# A minibinder at the surface of a bacterial DUF3224 protein

The target was a bacterial DUF3224 domain-containing protein, possibly a single domain of it. Its site combined strands, bearing both hydrophobic and polar side chains, with neighbouring loops.

Target sequence: MAGSPALIAAAGSGIIGGASSILKANTMPFHAAGTFEVNLVPQTLANADAGPLMGRLSINKTFSGDLQATSKGEMLSAGTVVKGSAGYVAMECVTGTLHGKSGSFVLQHSGTMNRGEPQLTVHVVPDSGTGELAGLSGTLGIRIADGKHFYTMDYEISPR

Starting binder, 63 residues: MITYEDVLEILKKDKLRKYIEKEGNKYLLDSIFKDPEVVFVRVKDPKDKEYYFFTFSHEEVEK

This is the structural model for those sequences.
Amino acid sequence: MAGSPALIAAAGSGIIGGASSILKANTMPFHAAGTFEVNLVPQTLANADAGPLMGRLSINKTFSGDLQATSKGEMLSAGTVVKGSAGYVAMECVTGTLHGKSGSFVLQHSGTMNRGEPQLTVHVVPDSGTGELAGLSGTLGIRIADGKHFYTMDYEISPR
Amino acid sequence: MITYEDVLEILKKDKLRKYIEKEGNKYLLDSIFKDPEVVFVRVKDPKDKEYYFFTFSHEEVEK
């Protein structure tokens, strides 16, 4: 049986940059998975004159599976005059349990679509963990299948 | 003028329709695109050539 010795150079480091390695290895020790439901509700922008391509939405989620939680958050979006190009950011505070550990943490979302090509990152805000989740760091992946949202979360909890 | 509810209604009833007729205007849904988290719709008003941008959850659109 031939194993492929994958050289893990760029995962999480930032030194080499994302273009130097096609395959990224997950270096986090813990992995969570499940589903979520989300409600996005349009809200009035504080600066209404920002234009008709700008938007703000409230976020409410319910997570099931390894993360048993609810969240509340805010999204800002920006459309463009180029088809398929747009961006958004979001912050949401998640409260509940992760693999049975109780607390809260904040997820930061950064999404772009570049002429039809999506790119999304979701990270735990540094030091946002509380309770048994103090010291939490990680990333969250999202995919849609059969009309359902699935998440994967790769994380660690560092002492203090 | 075209509203979030106008766009959502069309997306829920007829996902292939590319126009909304309202108050004598024919608004073009000229771009619908998504990532795993959101569904974006861009609408063009043919009268003033303004673009309007709407954001939906997948759940809202798939109802």

All structures and changes in binding described here were computed, and none was measured. Each mutant was made from, and compared with, the best design up to that point, called the parent. Residues belong to the binder unless marked as the target's.

## The fourth strand and second helix

Mutant 1 combined p.Thr55Val and p.Glu59Lys. Thr55, in the fourth strand, had rested against target Leu57 and hydrogen-bonded to target Ser77. Glu59, in the second helix, had hydrogen-bonded to target His149 and the backbone of target Val38.

The pair was predicted to boost binding, and this mutant became the parent. Val55 kept the leucine contact without the hydrogen bond, while Lys59 formed a salt bridge with target Glu37. Better hydrophobic matching, the new charge pair or both may have helped.

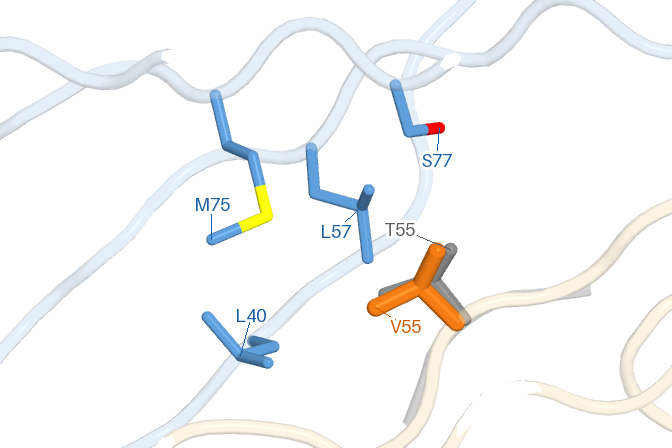
The p.Thr55Val replacement, old side chain gray and new one orange, with target Leu40, Leu57, Met75 and Ser77 in blue. These views use one predicted model apiece and draw its polar contacts as dashes; the text follows the consensus of the predictions, so the two can differ.

## The first helix and other edges of the interface

Mutant 2 carried p.Asp6Val, at a first-helix position without lasting target contact, and p.Lys34Ala, where the second strand had grazed target Met113. Predicted binding was weaker, so the parent stayed. Neither position changed its contacts, but Phe40 lost its packing against target Met113, suggesting an indirect effect.

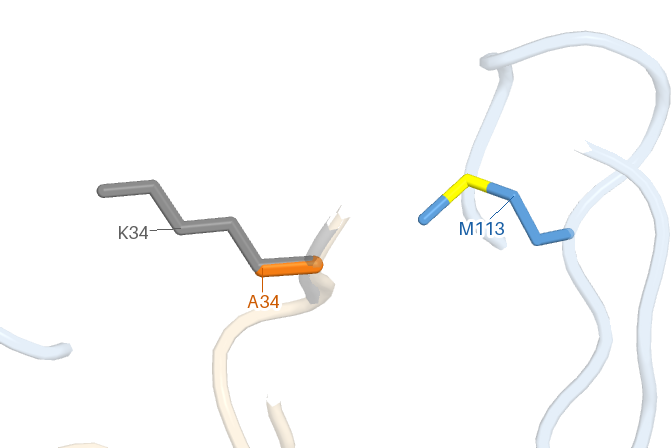
The p.Lys34Ala replacement beside target Met113.

Mutant 3 joined p.Ile2Val with p.Tyr4Asp. Ile2, in a loop, had no steady partner, whereas Tyr4 in the first helix had lain against target Pro42. The combination was expected to hurt and was dropped. Asp4 only brushed the proline, and Tyr52 and Phe53 lost their contacts with target Pro52. Removing a ring from a proline surface may have cost packing, though neither replacement was tested alone.

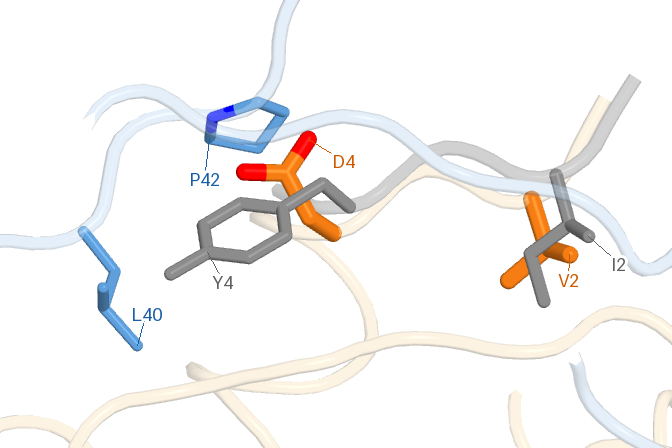
The p.Tyr4Asp and p.Ile2Val replacements with target Leu40 and Pro42.

Mutant 4 brought together p.Tyr4Asp, p.Ser31Asp and p.His58Tyr. Tyr4 had touched target Pro42, second-strand Ser31 had touched target Lys83, and second-helix His58 had leaned on target Ile144 and His149.

This set was expected to enhance affinity, and all three replacements passed into the new parent. Asp4 now packed against the proline, so a ring there was dispensable. Asp31 stayed beside target Lys83 and hydrogen-bonded to the backbone of target Gly84, while Tyr58 kept the histidine's partners. Asp30 gained a backbone hydrogen bond to target Lys83, although Lys59 lost its salt bridge. An acid near the lysine and a larger ring at position 58 were both plausible contributors.

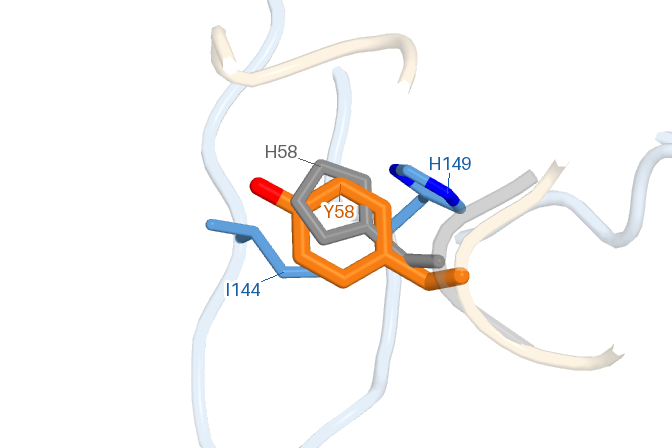
The p.His58Tyr replacement with target Ile144 and His149.

## Strands facing the target's loops

Mutant 5 introduced p.Arg42Leu and p.Tyr52His. Arg42, in the third strand, had hydrogen-bonded to the backbone of target Thr80 and Val82 and touched target Val81. Tyr52, in the fourth, had covered target Pro52.

These replacements were predicted to diminish binding and were not kept. Leu42 retained only the valine contact, His52 merely skimmed target Leu53, and Phe53 lost its backbone hydrogen bond to target Pro52. A leucine side chain cannot donate hydrogen bonds, which may have outweighed any relief from removing a positive charge near target Lys83.

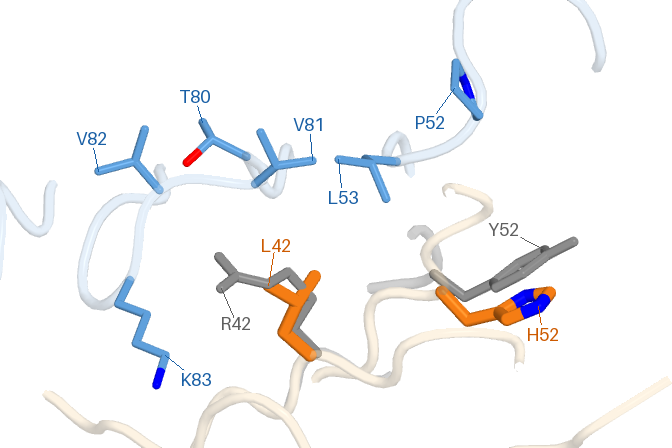
The p.Arg42Leu and p.Tyr52His replacements with target Pro52, Leu53 and Thr80 through Lys83.

In mutant 6, p.Val7Ala and p.Phe56Tyr accompanied p.Tyr52His. First-helix Val7 had no regular target contact, fourth-strand Phe56 had grazed target Leu40, and Tyr52 had met target Pro52. Predicted binding was much weaker, and the parent remained. The new residues made similar contacts, though Asp4 left target Pro42. That hardly explained so large a loss.

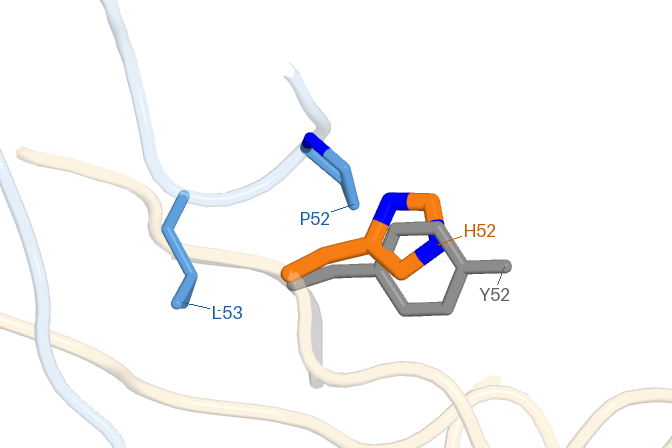
The p.Tyr52His replacement beside target Pro52 and Leu53.

Mutant 7 contained p.Glu23Asp, p.Asp30Glu and p.Phe56Tyr. Loop residue Glu23 had lacked a steady partner, second-strand Asp30 had made a backbone hydrogen bond to target Lys83, and Phe56 had brushed target Leu40. The set was expected to reduce affinity sharply and was discarded. The binder could not be placed reliably. Sharing Tyr56 with mutant 6 cast suspicion on the added hydroxyl, without isolating it.

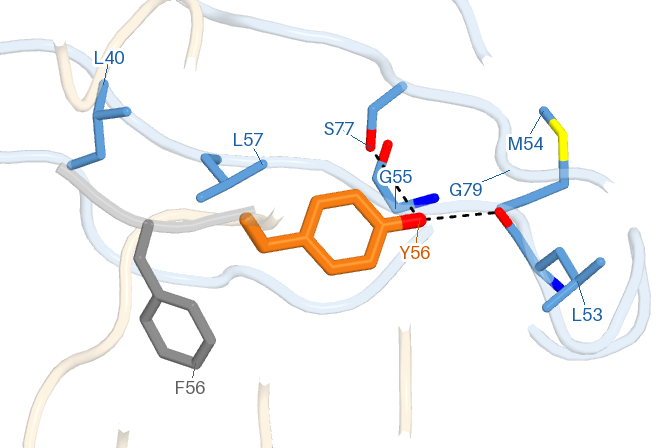
The p.Phe56Tyr replacement among target residues including Leu40, Leu53, Leu57 and Ser77.

Mutant 8 paired p.Asp6Val, outside the steady contacts, with p.Asp30Glu, at the backbone hydrogen bond to target Lys83. It was expected to hurt greatly and was set aside. Glu30 scarcely reached the lysine, and Tyr52 and Phe53 lost their hold on target Pro52, although the Lys59 salt bridge returned. The longer acid may have shifted the binder despite preserving charge, but Val6 could also have contributed.

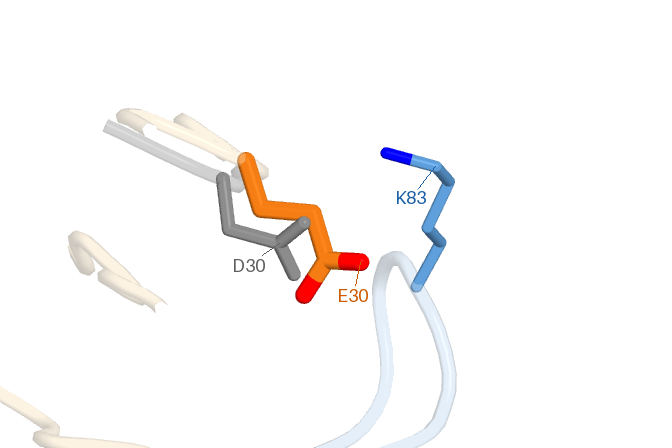
The p.Asp30Glu replacement beside target Lys83.

## The hydrophobic centre and its borders

Mutant 9 comprised p.Lys34Arg, p.Phe40Ile and p.Glu60Gly. Third-strand Phe40 had sat against target Ala86 and Tyr88, while Lys34 and second-helix Glu60 had lightly touched target Met113 and Leu40, respectively.

The trio was predicted to diminish binding substantially and went no further. Ile40 contacted target Met113 instead of the ring's partners, Arg34 remained marginal, and Gly60 had no lasting contact. A branched side chain probably could not cover the same surface as a flat ring, and glycine may have loosened the helix.

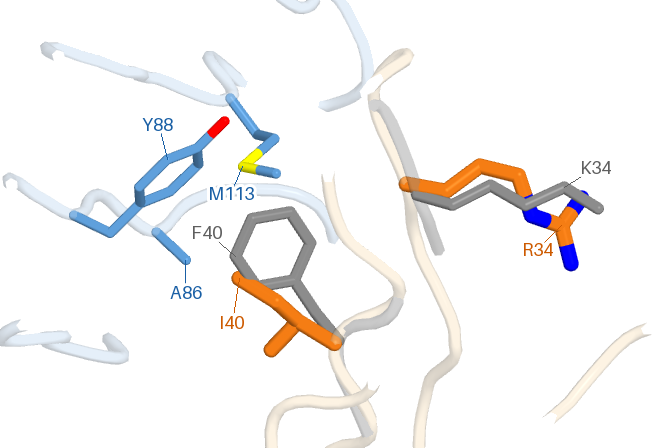
The p.Phe40Ile and p.Lys34Arg replacements with target Ala86, Tyr88 and Met113.

Mutant 10 combined p.Asp6Val with p.Arg42Leu. Asp6 had no stable partner, while Arg42 had held the target loop from Thr80 to Val82. Far weaker predicted binding left the parent in place. No dependable arrangement of the complex emerged, so loss of the arginine's hydrogen bonds was only a plausible part of the explanation.

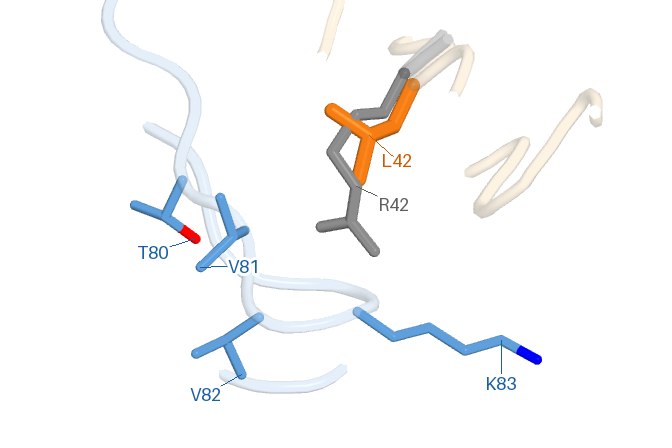
The p.Arg42Leu replacement with target Thr80, Val81, Val82 and Lys83.

Mutant 11 carried p.Phe33Gln, p.Val38Ala and p.Arg42Gln. Second-strand Phe33 had spanned target Gly84, Ser85, Ala86 and Met113. Loop residue Val38 had contacted target Met75 and Tyr88, and Arg42 had bonded to the backbone of target Thr80 and Val82.

Together they were expected to reduce affinity greatly, and none was retained. Gln33 kept only target Met113, Ala38 just grazed target Leu40, and Gln42 bonded only to target Thr80. Glu37 also lost its hydrogen bond to target Tyr88. Stripping away so much hydrophobic surface was a likely cause.

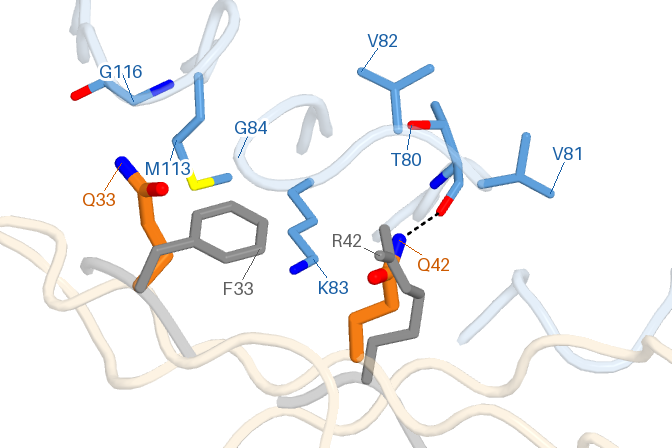
The p.Arg42Gln and p.Phe33Gln replacements with target Thr80 through Gly84, Met113 and Gly116.

The replacements in mutant 12 were p.Asp35Thr and p.Tyr51Ile. Loop residue Asp35 had touched and hydrogen-bonded to target Tyr88, and fourth-strand Tyr51 had rested on target Val81. Predicted binding was far weaker, so both were dropped. Ile51 reached target Leu53 and Val81, but Thr35 lost the tyrosine bond and Arg42 lost contacts with target Thr80 and Val81. Threonine may have been a poor substitute for a carboxylate accepting a hydrogen bond.

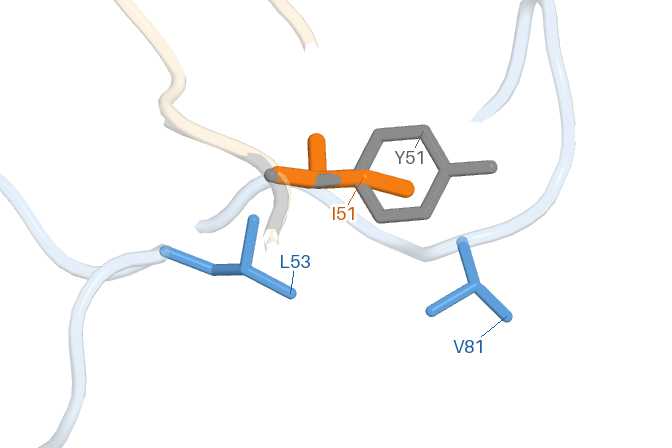
The p.Tyr51Ile replacement with target Leu53 and Val81.

Mutant 13 coupled p.Asp6Val, which altered no steady contact residue, with p.Tyr52His, at the ring facing target Pro52. The pair was expected to hurt and was not adopted. His52 still met the proline, as Glu50 now did, while Glu37 lost its packing against target Tyr88. These shifts offered no clear explanation.

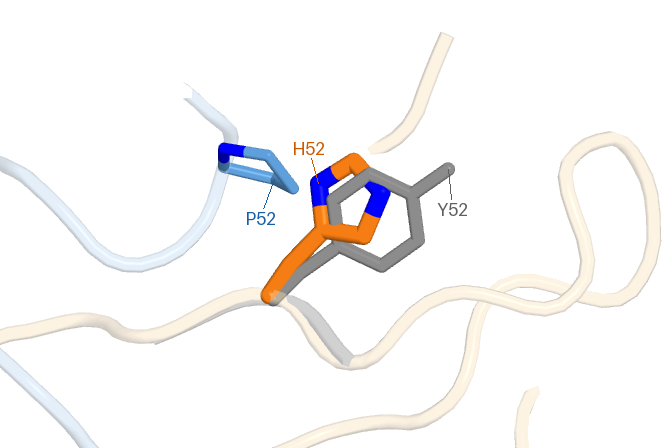
The p.Tyr52His replacement beside target Pro52.

Mutant 14 altered the second strand through p.Asp31Gly and p.Phe33Ser. Asp31 had engaged target Lys83 and Gly84, and Phe33 had covered target Gly84 through Ala86 and Met113. The changes were predicted to diminish binding severely and were rejected. The binder's position became uncertain. Serine offered little surface in place of the ring, and glycine may have made the strand too flexible.

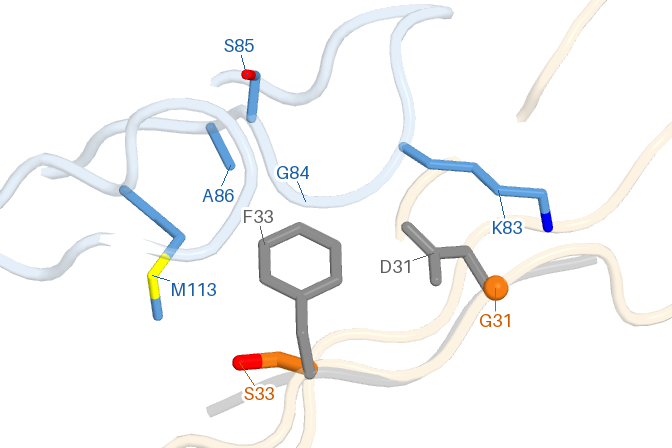
The p.Phe33Ser and p.Asp31Gly replacements laid onto the parent's pose, with target Lys83 through Ala86 and Met113.

Mutant 15 bore p.Asp31Pro, p.Lys34Gly and p.Val55Tyr. Asp31 had bonded to target Gly84, Lys34 had skimmed target Met113, and Val55 had packed against target Leu57. With much weaker predicted binding, it did not displace the parent. There was no trustworthy model of its contacts. Proline and glycine both tend to disrupt strands, and tyrosine may have been too bulky at position 55.

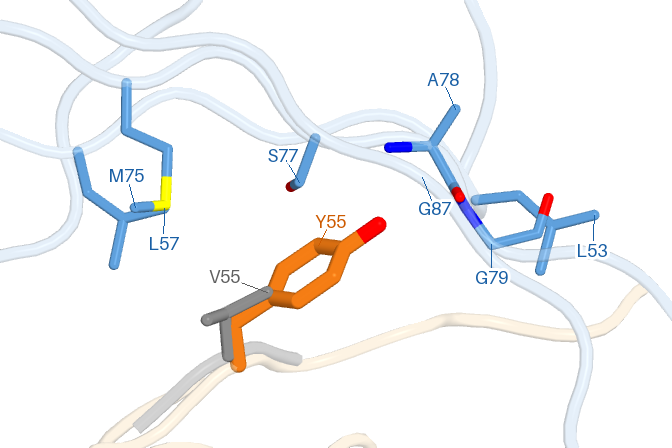
The p.Val55Tyr replacement laid onto the parent's pose, near target residues including Leu53, Leu57, Met75 and Ser77.

## The acidic loop, the sheet and the periphery

Mutant 16 combined p.Asp35Glu, p.Phe40Gln and p.Ser57Asp. Asp35 had bonded to target Tyr88, Phe40 had covered target Ala86 and Tyr88, and loop residue Ser57 had touched target Leu40.

The set was expected to hurt considerably and was abandoned. Glu35 packed against target Ala86 and Tyr88 without the hydrogen bond. Gln40 bonded to the backbone of target Gly79 and Asp57 to target His149, while Phe33 lost target Met113. The new polar contacts apparently could not repay the lost aromatic packing and tyrosine bond.

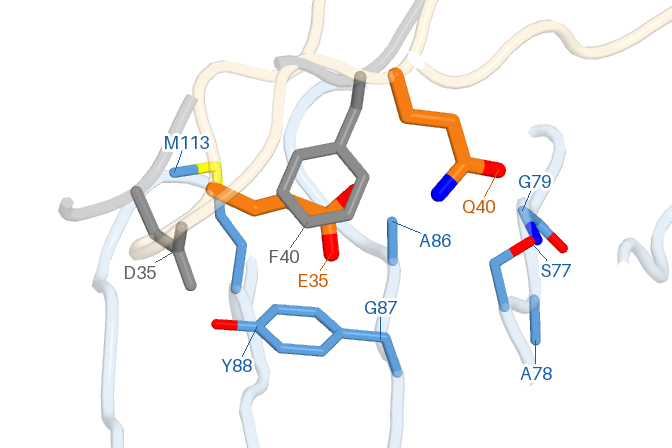
The p.Asp35Glu and p.Phe40Gln replacements with target residues including Gly79, Ala86, Tyr88 and Met113.

Mutant 17 placed p.Phe53Thr and p.Val55His in the fourth strand. Phe53 had shared a backbone hydrogen bond with target Pro52 and nestled among target Leu53, Ala78, Gly79 and Ala86, while Val55 had met target Leu57. This pair was expected to reduce affinity steeply and was not kept. The complex could not be modelled with confidence, but more polar side chains probably suited this hydrophobic patch poorly.

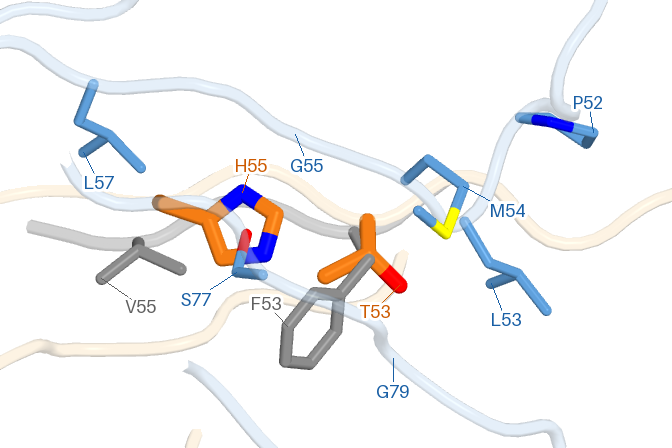
The p.Phe53Thr and p.Val55His replacements with target residues including Pro52, Leu53, Leu57 and Gly79.

Mutant 18 consisted of p.Glu37Asn, p.Glu50Gln and p.Glu62Leu. The binder's loop residue Glu37 had formed a salt bridge with target Lys61 and hydrogen bonds with target Tyr88 and His109. Fourth-strand Glu50 and second-helix Glu62 had only grazed target Pro52 and Gly147, respectively.

Predicted binding was much weaker, and the parent stood. Asn37 preserved those hydrogen bonds but lost the salt bridge and a contact with target Ile142, while the other positions stayed marginal. This suggested that charge and reach mattered at position 37, despite nearby target Glu92, although three acids were removed together.

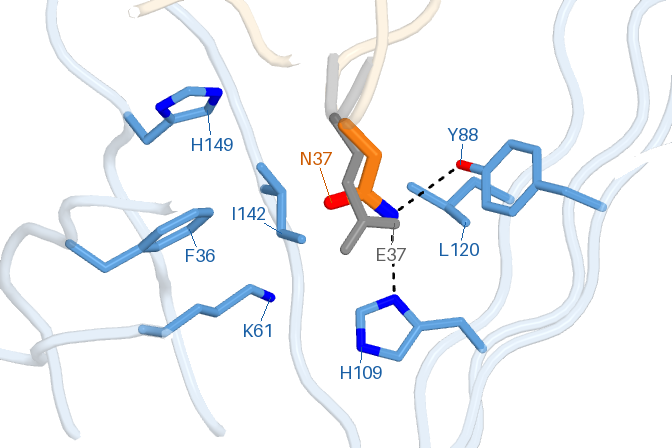
The p.Glu37Asn replacement with target residues including Lys61, Tyr88, His109 and Ile142.

Mutant 19 joined p.Asp6Val in the first helix with p.Lys22Arg in the first strand. Neither original residue had touched the target consistently. The pair was predicted to diminish binding greatly and was discarded. Neither new residue engaged the target, so contacts did not explain the result. Every mutant containing Val6 had fallen behind its parent, perhaps because valine is a poor helix former, but it was never tested alone.

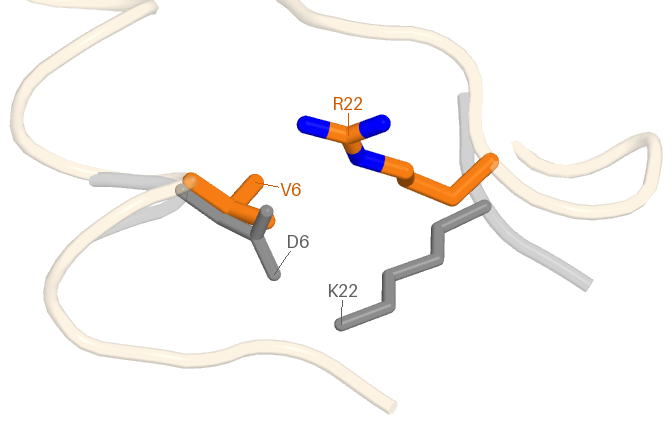
The p.Asp6Val and p.Lys22Arg replacements, with no target residue close enough to draw.

## The whole interface

The best design was mutant 4, carrying p.Tyr4Asp, p.Ser31Asp, p.Thr55Val, p.His58Tyr and p.Glu59Lys. Its predicted binding was much stronger than that of the starting binder, and its interface was modelled with confidence.

Final sequence: MITDEDVLEILKKDKLRKYIEKEGNKYLLDDIFKDPEVVFVRVKDPKDKEYYFFVFSYKEVEK

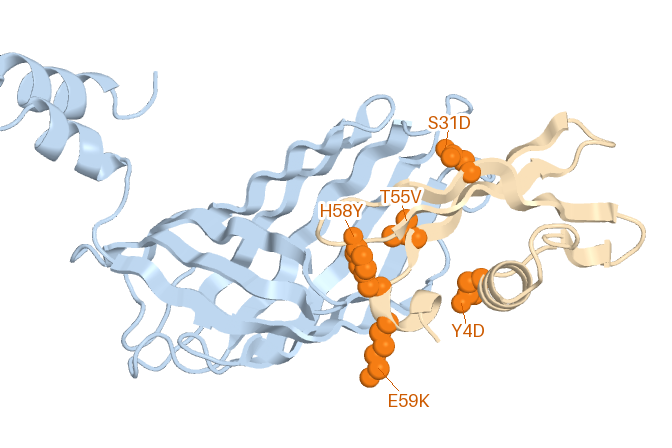
The final complex, with the target pale blue, the binder pale orange and side chains differing from the start as orange spheres.

The predictions favored a hydrophobic centre, with phenylalanines at binder positions 33, 40 and 53 around target Ala86, Val38 against target Met75 and Tyr88, and compact Val55 against target Leu57. Around it they favored specific polar partners: Asp31 by target Lys83 and Gly84, Asp35 at target Tyr88, Glu37 at target Lys61, and Arg42 along the backbone of target Thr80 and Val82. Tyrosines at positions 51, 52 and 58 completed the rim.

The predictions disfavored combinations that shrank the central hydrophobic residues or made them polar, put a ring at position 55, neutralized position 37 or 42, or introduced glycine or proline into the second strand. Val6, Glu30, His52 and Tyr56 also appeared only in mutants with weaker predicted binding. Because the replacements always came in groups, each single-position preference remained an inference.